Editing a minibinder against PilF from Mucilaginibacter lappiensis

The target was the Tfp pilus assembly protein PilF from Mucilaginibacter lappiensis, possibly a single domain of it.

Target sequence: MFNNDSTTNIQNIKNDVESGQYDYNKGTQQMNSRNFPEAEKHFLEALKYKDHLSKETYVNTLVNLGICCVNQEKPDQAKEYWQQAADLGDKDAANNLKVLNERLKHK

Starting minibinder: NFEERRRERAARRRELRREFRRKFAAAKSDGEREDAKFDYVMEIAILDRQESADIAQELLERLR

A model of the two together, with the target as the first chain:
Amino acid sequence: MFNNDSTTNIQNIKNDVESGQYDYNKGTQQMNSRNFPEAEKHFLEALKYKDHLSKETYVNTLVNLGICCVNQEKPDQAKEYWQQAADLGDKDAANNLKVLNERLKHK
Amino acid sequence: NFEERRRERAARRRELRREFRRKFAAAKSDGEREDAKFDYVMEIAILDRQESADIAQELLERLR
Repeated sequence: MFNNDSTTNIQNIKNDVESGQYDYNKGTQQMNSRNFPEAEKHFLEALKYKDHLSKETYVNTLVNLGICCVNQEKPDQAKEYWQQAADLGDKDAANNLKVLNERLKHK
Repeated sequence: NFEERRRERAARRRELRREFRRKFAAAKSDGEREDAKFDYVMEIAILDRQESADIAQELLERLR
């Protein structure tokens, strides 16, 4: 049946927008407290709603995920996130990626 | 308050620069120099994110 109600579809879209922003905000709070594993968890949840995030929030989520990853000894994952943010024009991500790549040359 | 937090972050940035300079000067290999640069850049990145969040919150409070 019975779940093709247009009101229900609109409510689901509104919930997705709110959930994406909620998890982004929680991730930011955790990262600012330097709780990187918990911050990563929330940023990954926010990415599930990427089609409902503004471009700015989506790019910031990628940059912040990279920061969380390097602080958890996961540099390859950080490179992937920062590359994506840099491809979208984020200059902080491009610089972070450059510095990480230079460090990895000497490992 | 906002102004105090701003001053504290500025002081922390100066401390990070001094720490970076000490580590870079004491480094005995290219790997150690790149580690010092990386550590410095990552600590600055965290401060930049804290500052951005603090500024955004302050702007919202001033619009009330």

All structures and effects on binding described here were computed rather than measured.

The first candidate, E34Q + F38M, was a poorer predicted binder than the starting design. On the binder's second helix, E34 had rested against target H106 near the like-charged E102, while F38 lay against target V70, V99, L100 and R103. The edited binder could not be placed reliably. Methionine may have been a poor substitute for the flat ring, but the edits were not separated.

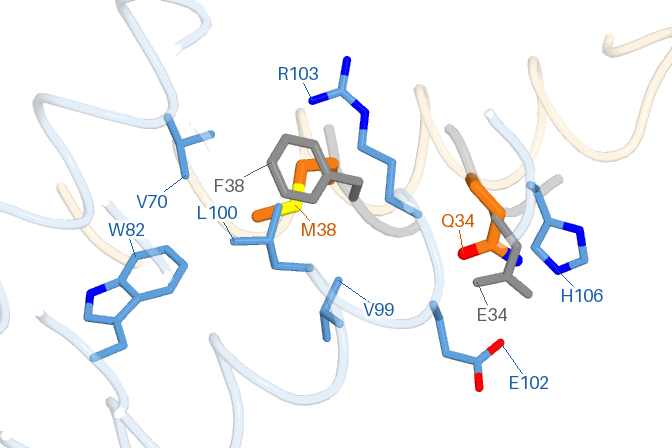
E34Q + F38M near target V70, V99, L100, E102, R103 and H106, with old side chains in gray, new ones in orange and target residues in blue. Throughout, dashed lines are the polar contacts of just the one model drawn; the text counts only contacts that most of the models share.

A45I also gave a poorer predicted binder. A45, on the second helix, had only grazed target I67, and the isoleucine version had no dependable model, so contacts could not explain the result.

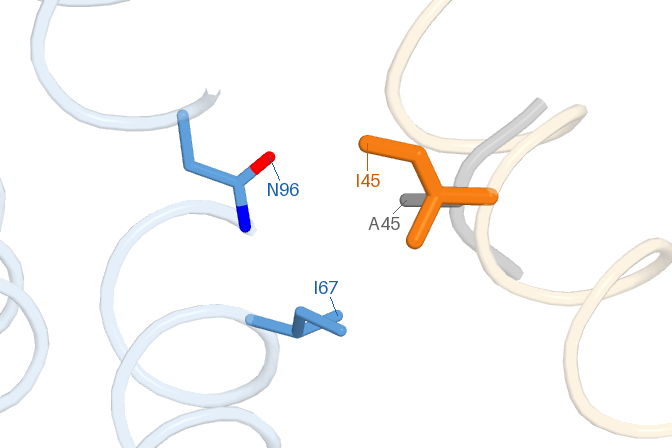
A45I beside target I67 and N96.

With Q50V, the design became a better predicted binder. Glutamine and valine both lay against target N32, and binder I46 gained a contact with target R34. A compact nonpolar group may have fitted this part of the second helix better than a flexible amide. This candidate became the parent sequence.

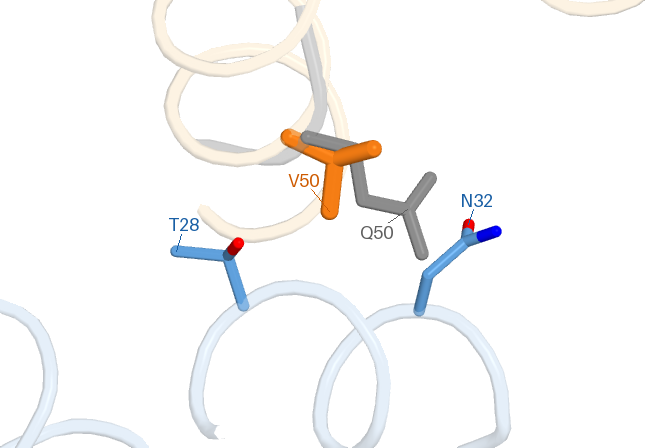
Q50V near target T28 and N32, with the old binder laid onto the new pose.

K23R + V50Q was a poorer predicted binder than the parent sequence. Position 23, on the first helix, made no lasting target contact with either side chain. The restored glutamine still met target N32, but contacts from binder I46 to target R34 and from binder A53 to target T28 disappeared. Binder R12 also lost its proximity to target R34. The result agreed with a preference for valine at 50.

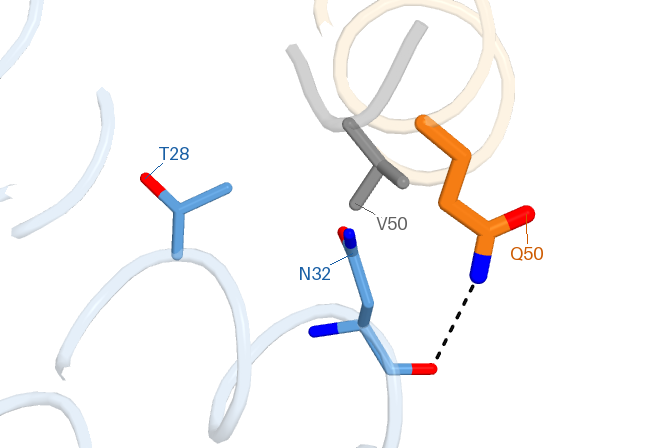
V50Q near target T28 and N32.

Combining E34W + E43R produced a poorer predicted binder. The tryptophan lay against target E102 and H106 and hydrogen bonded to the histidine. Farther along the second helix, E43 had formed a salt bridge with target R34, and arginine replaced it with a like-charge pairing. Binder I46 also traded target R34 for M31. The charge reversal was a plausible cause, though the bulky tryptophan could have contributed.

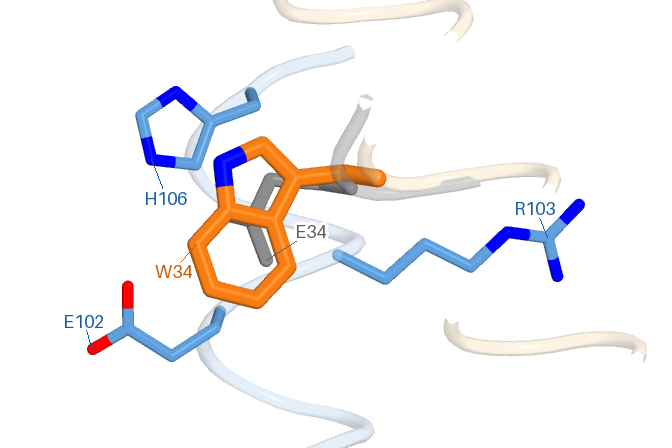
E34W near target E102, R103 and H106.

R18A was neither a better nor a poorer predicted binder. Neither side chain at this first-helix position stayed in contact with the target, so there was apparently little to lose. The parent sequence kept R18.

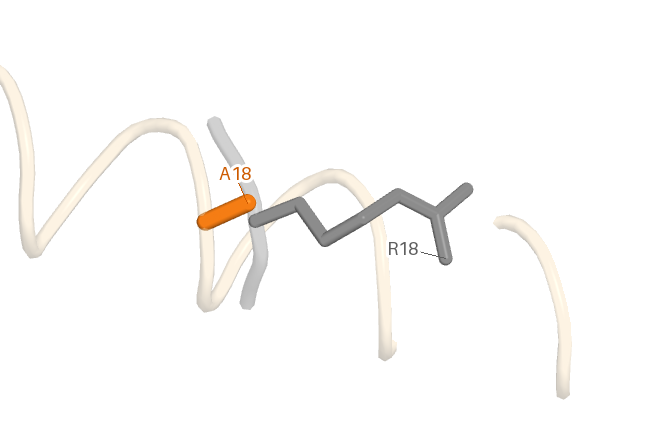
R18A, with no target residue close enough to be drawn.

On its own, E43Y made a much poorer predicted binder. Tyrosine removed the negative charge that had paired with target R34, and the complex could no longer be modelled with confidence. Together with the arginine candidate, this suggested that the salt bridge mattered.

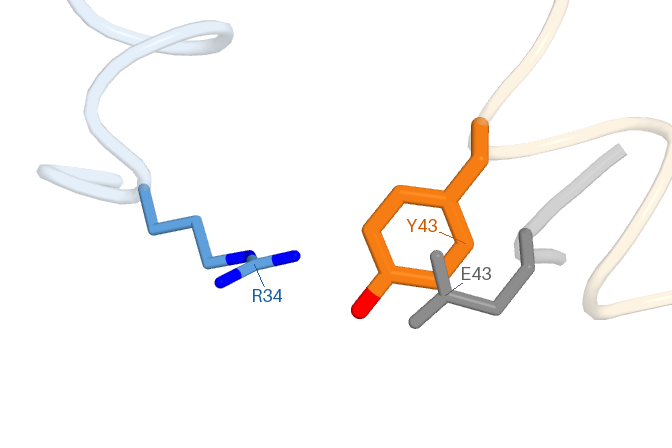
E43Y beside target R34.

F38A + R49D was likewise a much poorer predicted binder, with no reliable placement. Alanine removed the ring that had covered the target patch around V70, V99 and L100. Binder R49, on the second helix, had touched target M31, V63 and N64, hydrogen bonded to N60 and formed salt bridges with D90 and D92. An aspartate there would be expected to repel those acids. Either edit could have been enough.

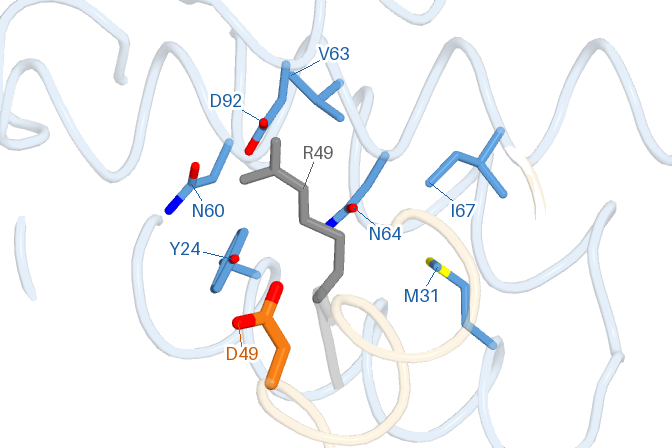
R49D among target M31, N60, V63, N64 and D92.

A much poorer predicted binder also came from R12H + A45P, again without a trustworthy structure. R12, on the first helix, had sat near the like-charged target R34, and A45 had brushed target I67 and N96. Proline lacks the backbone NH needed within a helix and may have distorted the main binding surface, although the histidine's effect was not isolated.

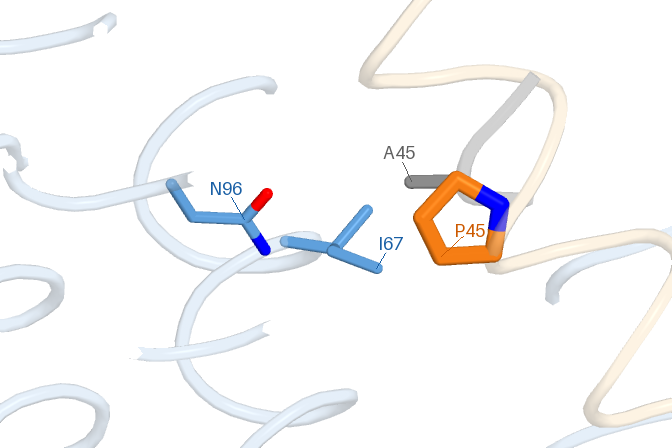
A45P beside target I67 and N96.

E34A + L63G gave a much better predicted binder. Alanine at 34 sat against target E102, where the glutamate had brought like charges together and leaned on H106. Position 63, in the binder's terminal loop, had no persistent target contact before or after, and binder I46 lost its contact with target R34. Relief of charge repulsion was the simplest reading, but a contribution from the glycine could not be excluded. Both edits entered the parent sequence.

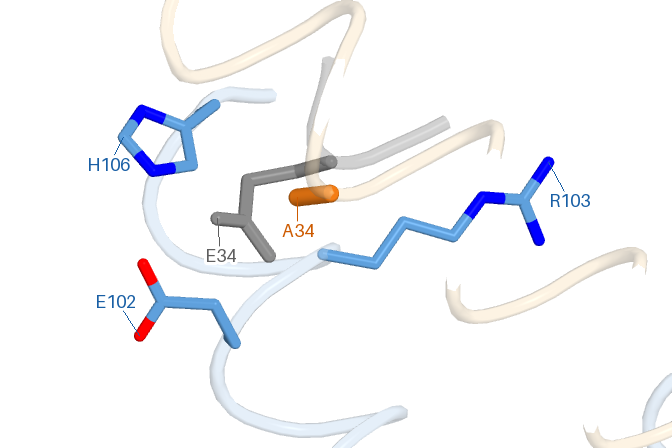
E34A near target E102, R103 and H106.

E43L + I46R yielded a poorer predicted binder. Leucine gave up the salt bridge to target R34 and found no stable partner. I46 had rested on target F36 and I67, whereas arginine kept F36, lost I67 and hydrogen bonded to the backbone of target M31 and N32. Binder R49 also gained a hydrogen bond to target N64. These gains apparently did not offset removing an acid beside target R34 and pressing another positive charge against it.

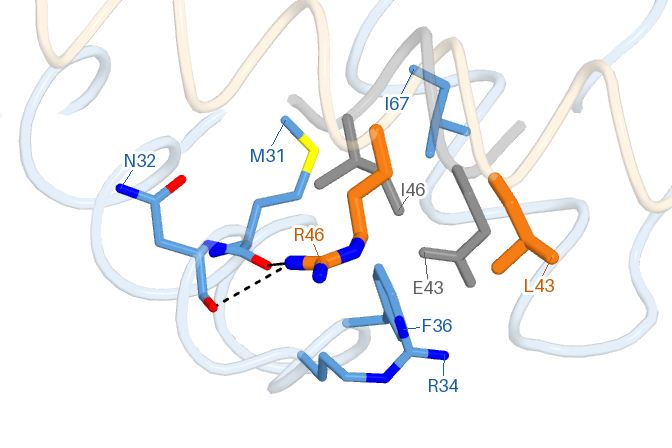
E43L + I46R near target M31, N32, R34, F36 and I67.

A45V + R49I came out as a comparable predicted binder. Valine made fuller contact with target I67 than alanine had. Isoleucine at 49 lay against target N60 and N64, without the arginine's hydrogen bond to N60, salt bridge to D92 or contacts with M31 and V63. A gain may have cancelled a loss, but R49 was evidently replaceable in this combination. Neither edit was kept.

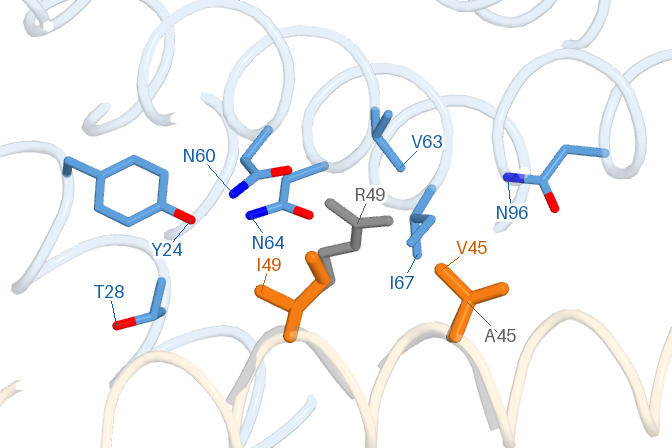
A45V + R49I near target N60, V63, N64, I67 and N96.

G31N + F38E was a much poorer predicted binder, and its position on the target was uncertain. G31, early in the second helix, had only skimmed target H106. Glutamate at 38 would have put a charge against the nonpolar target V70, V99 and L100, which seemed the likelier problem of the two.

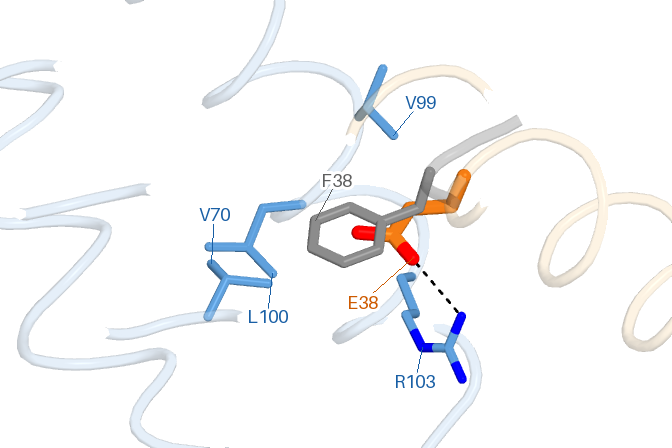
F38E near target V70, V99, L100 and R103.

The pair D30E + F38L made a poorer predicted binder. The longer acid at 30 reached target H106, which the aspartate had hardly met. Leucine retained the phenylalanine's partners, while binder M42 gained target I67 and binder I46 regained target R34. The contacts offered no clear explanation, though leucine may have filled the patch less completely.

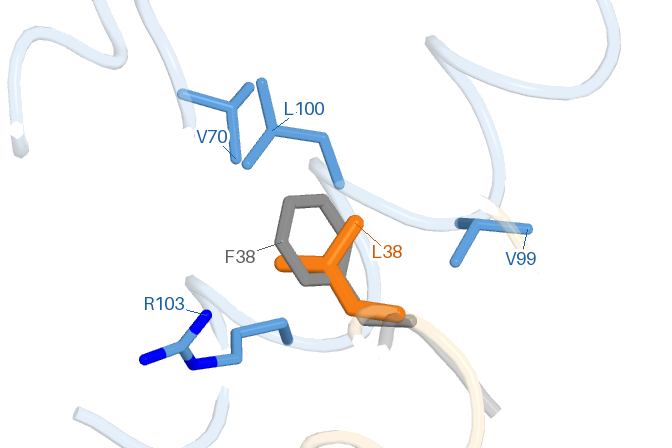
F38L near target V70, V99, L100 and R103.

A34F alone resulted in a much poorer predicted binder. The ring kept the alanine's contact with target E102 and added H106, so the extra contact was no benefit. As with the earlier tryptophan, bulk here may have disturbed the seating of the helix.

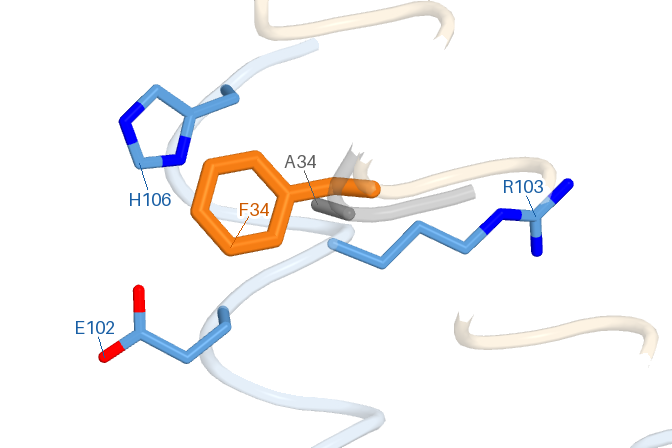
A34F near target E102, R103 and H106.

A34D + D35W was a much poorer predicted binder as well. Aspartate at 34 hydrogen bonded to target H106 but returned a negative charge to the vicinity of E102. Tryptophan at 35 merely lay against target R103, where D35 had made a salt bridge. Binder K37 gained a salt bridge to target E102, which apparently did not compensate for the other charge changes.

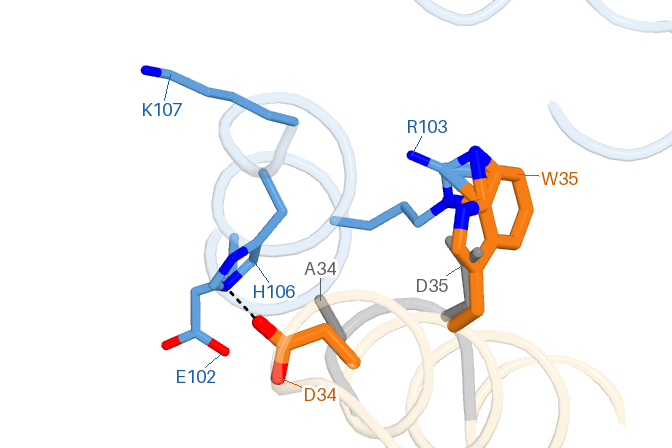
A34D + D35W near target E102, R103, H106 and K107.

G31A + F38L led to a poorer predicted binder. Alanine at 31 touched target H106 more fully than glycine had, while leucine held target V99, L100 and R103 but lost V70. Binder M42 and A45 picked up target I67, and binder I46 picked up target R34. Both F38L candidates had now fallen short with different accompanying edits, which pointed toward the leucine without isolating it.

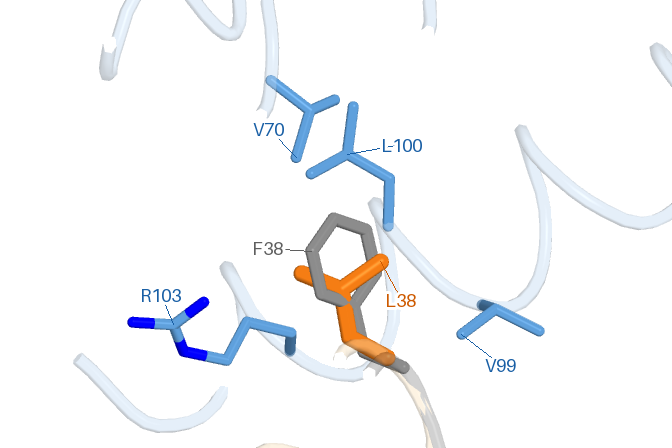
F38L beside target V70, V99, L100 and R103.

M42I + A45D was a better predicted binder. Isoleucine, in the middle of the second helix, preserved the methionine's contacts with target W82 and N96. Aspartate at 45 settled against target I67 and hydrogen bonded to N96, despite lying near the like-charged D92. Binder R49 gained a salt bridge to target D90 and lost contact with M31. The new polar bonds or the less flexible isoleucine could have helped, and both edits were carried forward.

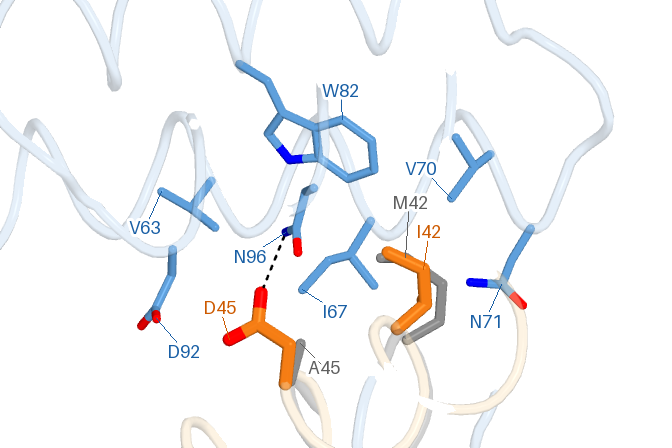
M42I + A45D near target I67, W82, D92 and N96.

That candidate was the best overall. It carried E34A + M42I + A45D + Q50V + L63G and was a much better predicted binder than the start, with a confidently modelled interface.

Final minibinder: NFEERRRERAARRRELRREFRRKFAAAKSDGERADAKFDYVIEIDILDRVESADIAQELLERGR

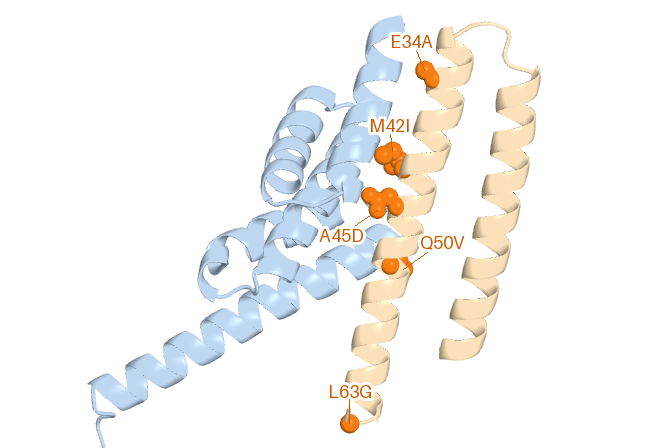
The final complex, with the target in pale blue, the binder in pale orange and side chains that differ from the start as orange spheres.

Against this target, the predictions favored an interface carried by the binder's second helix, with a largely nonpolar center. Phenylalanine at 38 covered target V70, V99 and L100, and every candidate replacing it did worse, though always with a second edit. Binder V41 met target V99, I42 met W82 and N96, and I46 met F36 and I67. Farther along, valine was preferred to glutamine at 50, against target N32.

Around that center, the predictions favored acids at binder 43, facing target R34, and at 35, facing target R103 and K107. Arginine at 49 complemented target D90 and D92, although isoleucine was tolerated alongside V45. Position 34 did best small and uncharged beside target E102, and position 45 did best as an aspartate bonding to target N96, both findings coming from paired edits. The predictions argued against aromatic or acidic residues at 34, smaller or charged residues at 38, isoleucine or proline at 45, positive charge near target R34 and negative charge at 49.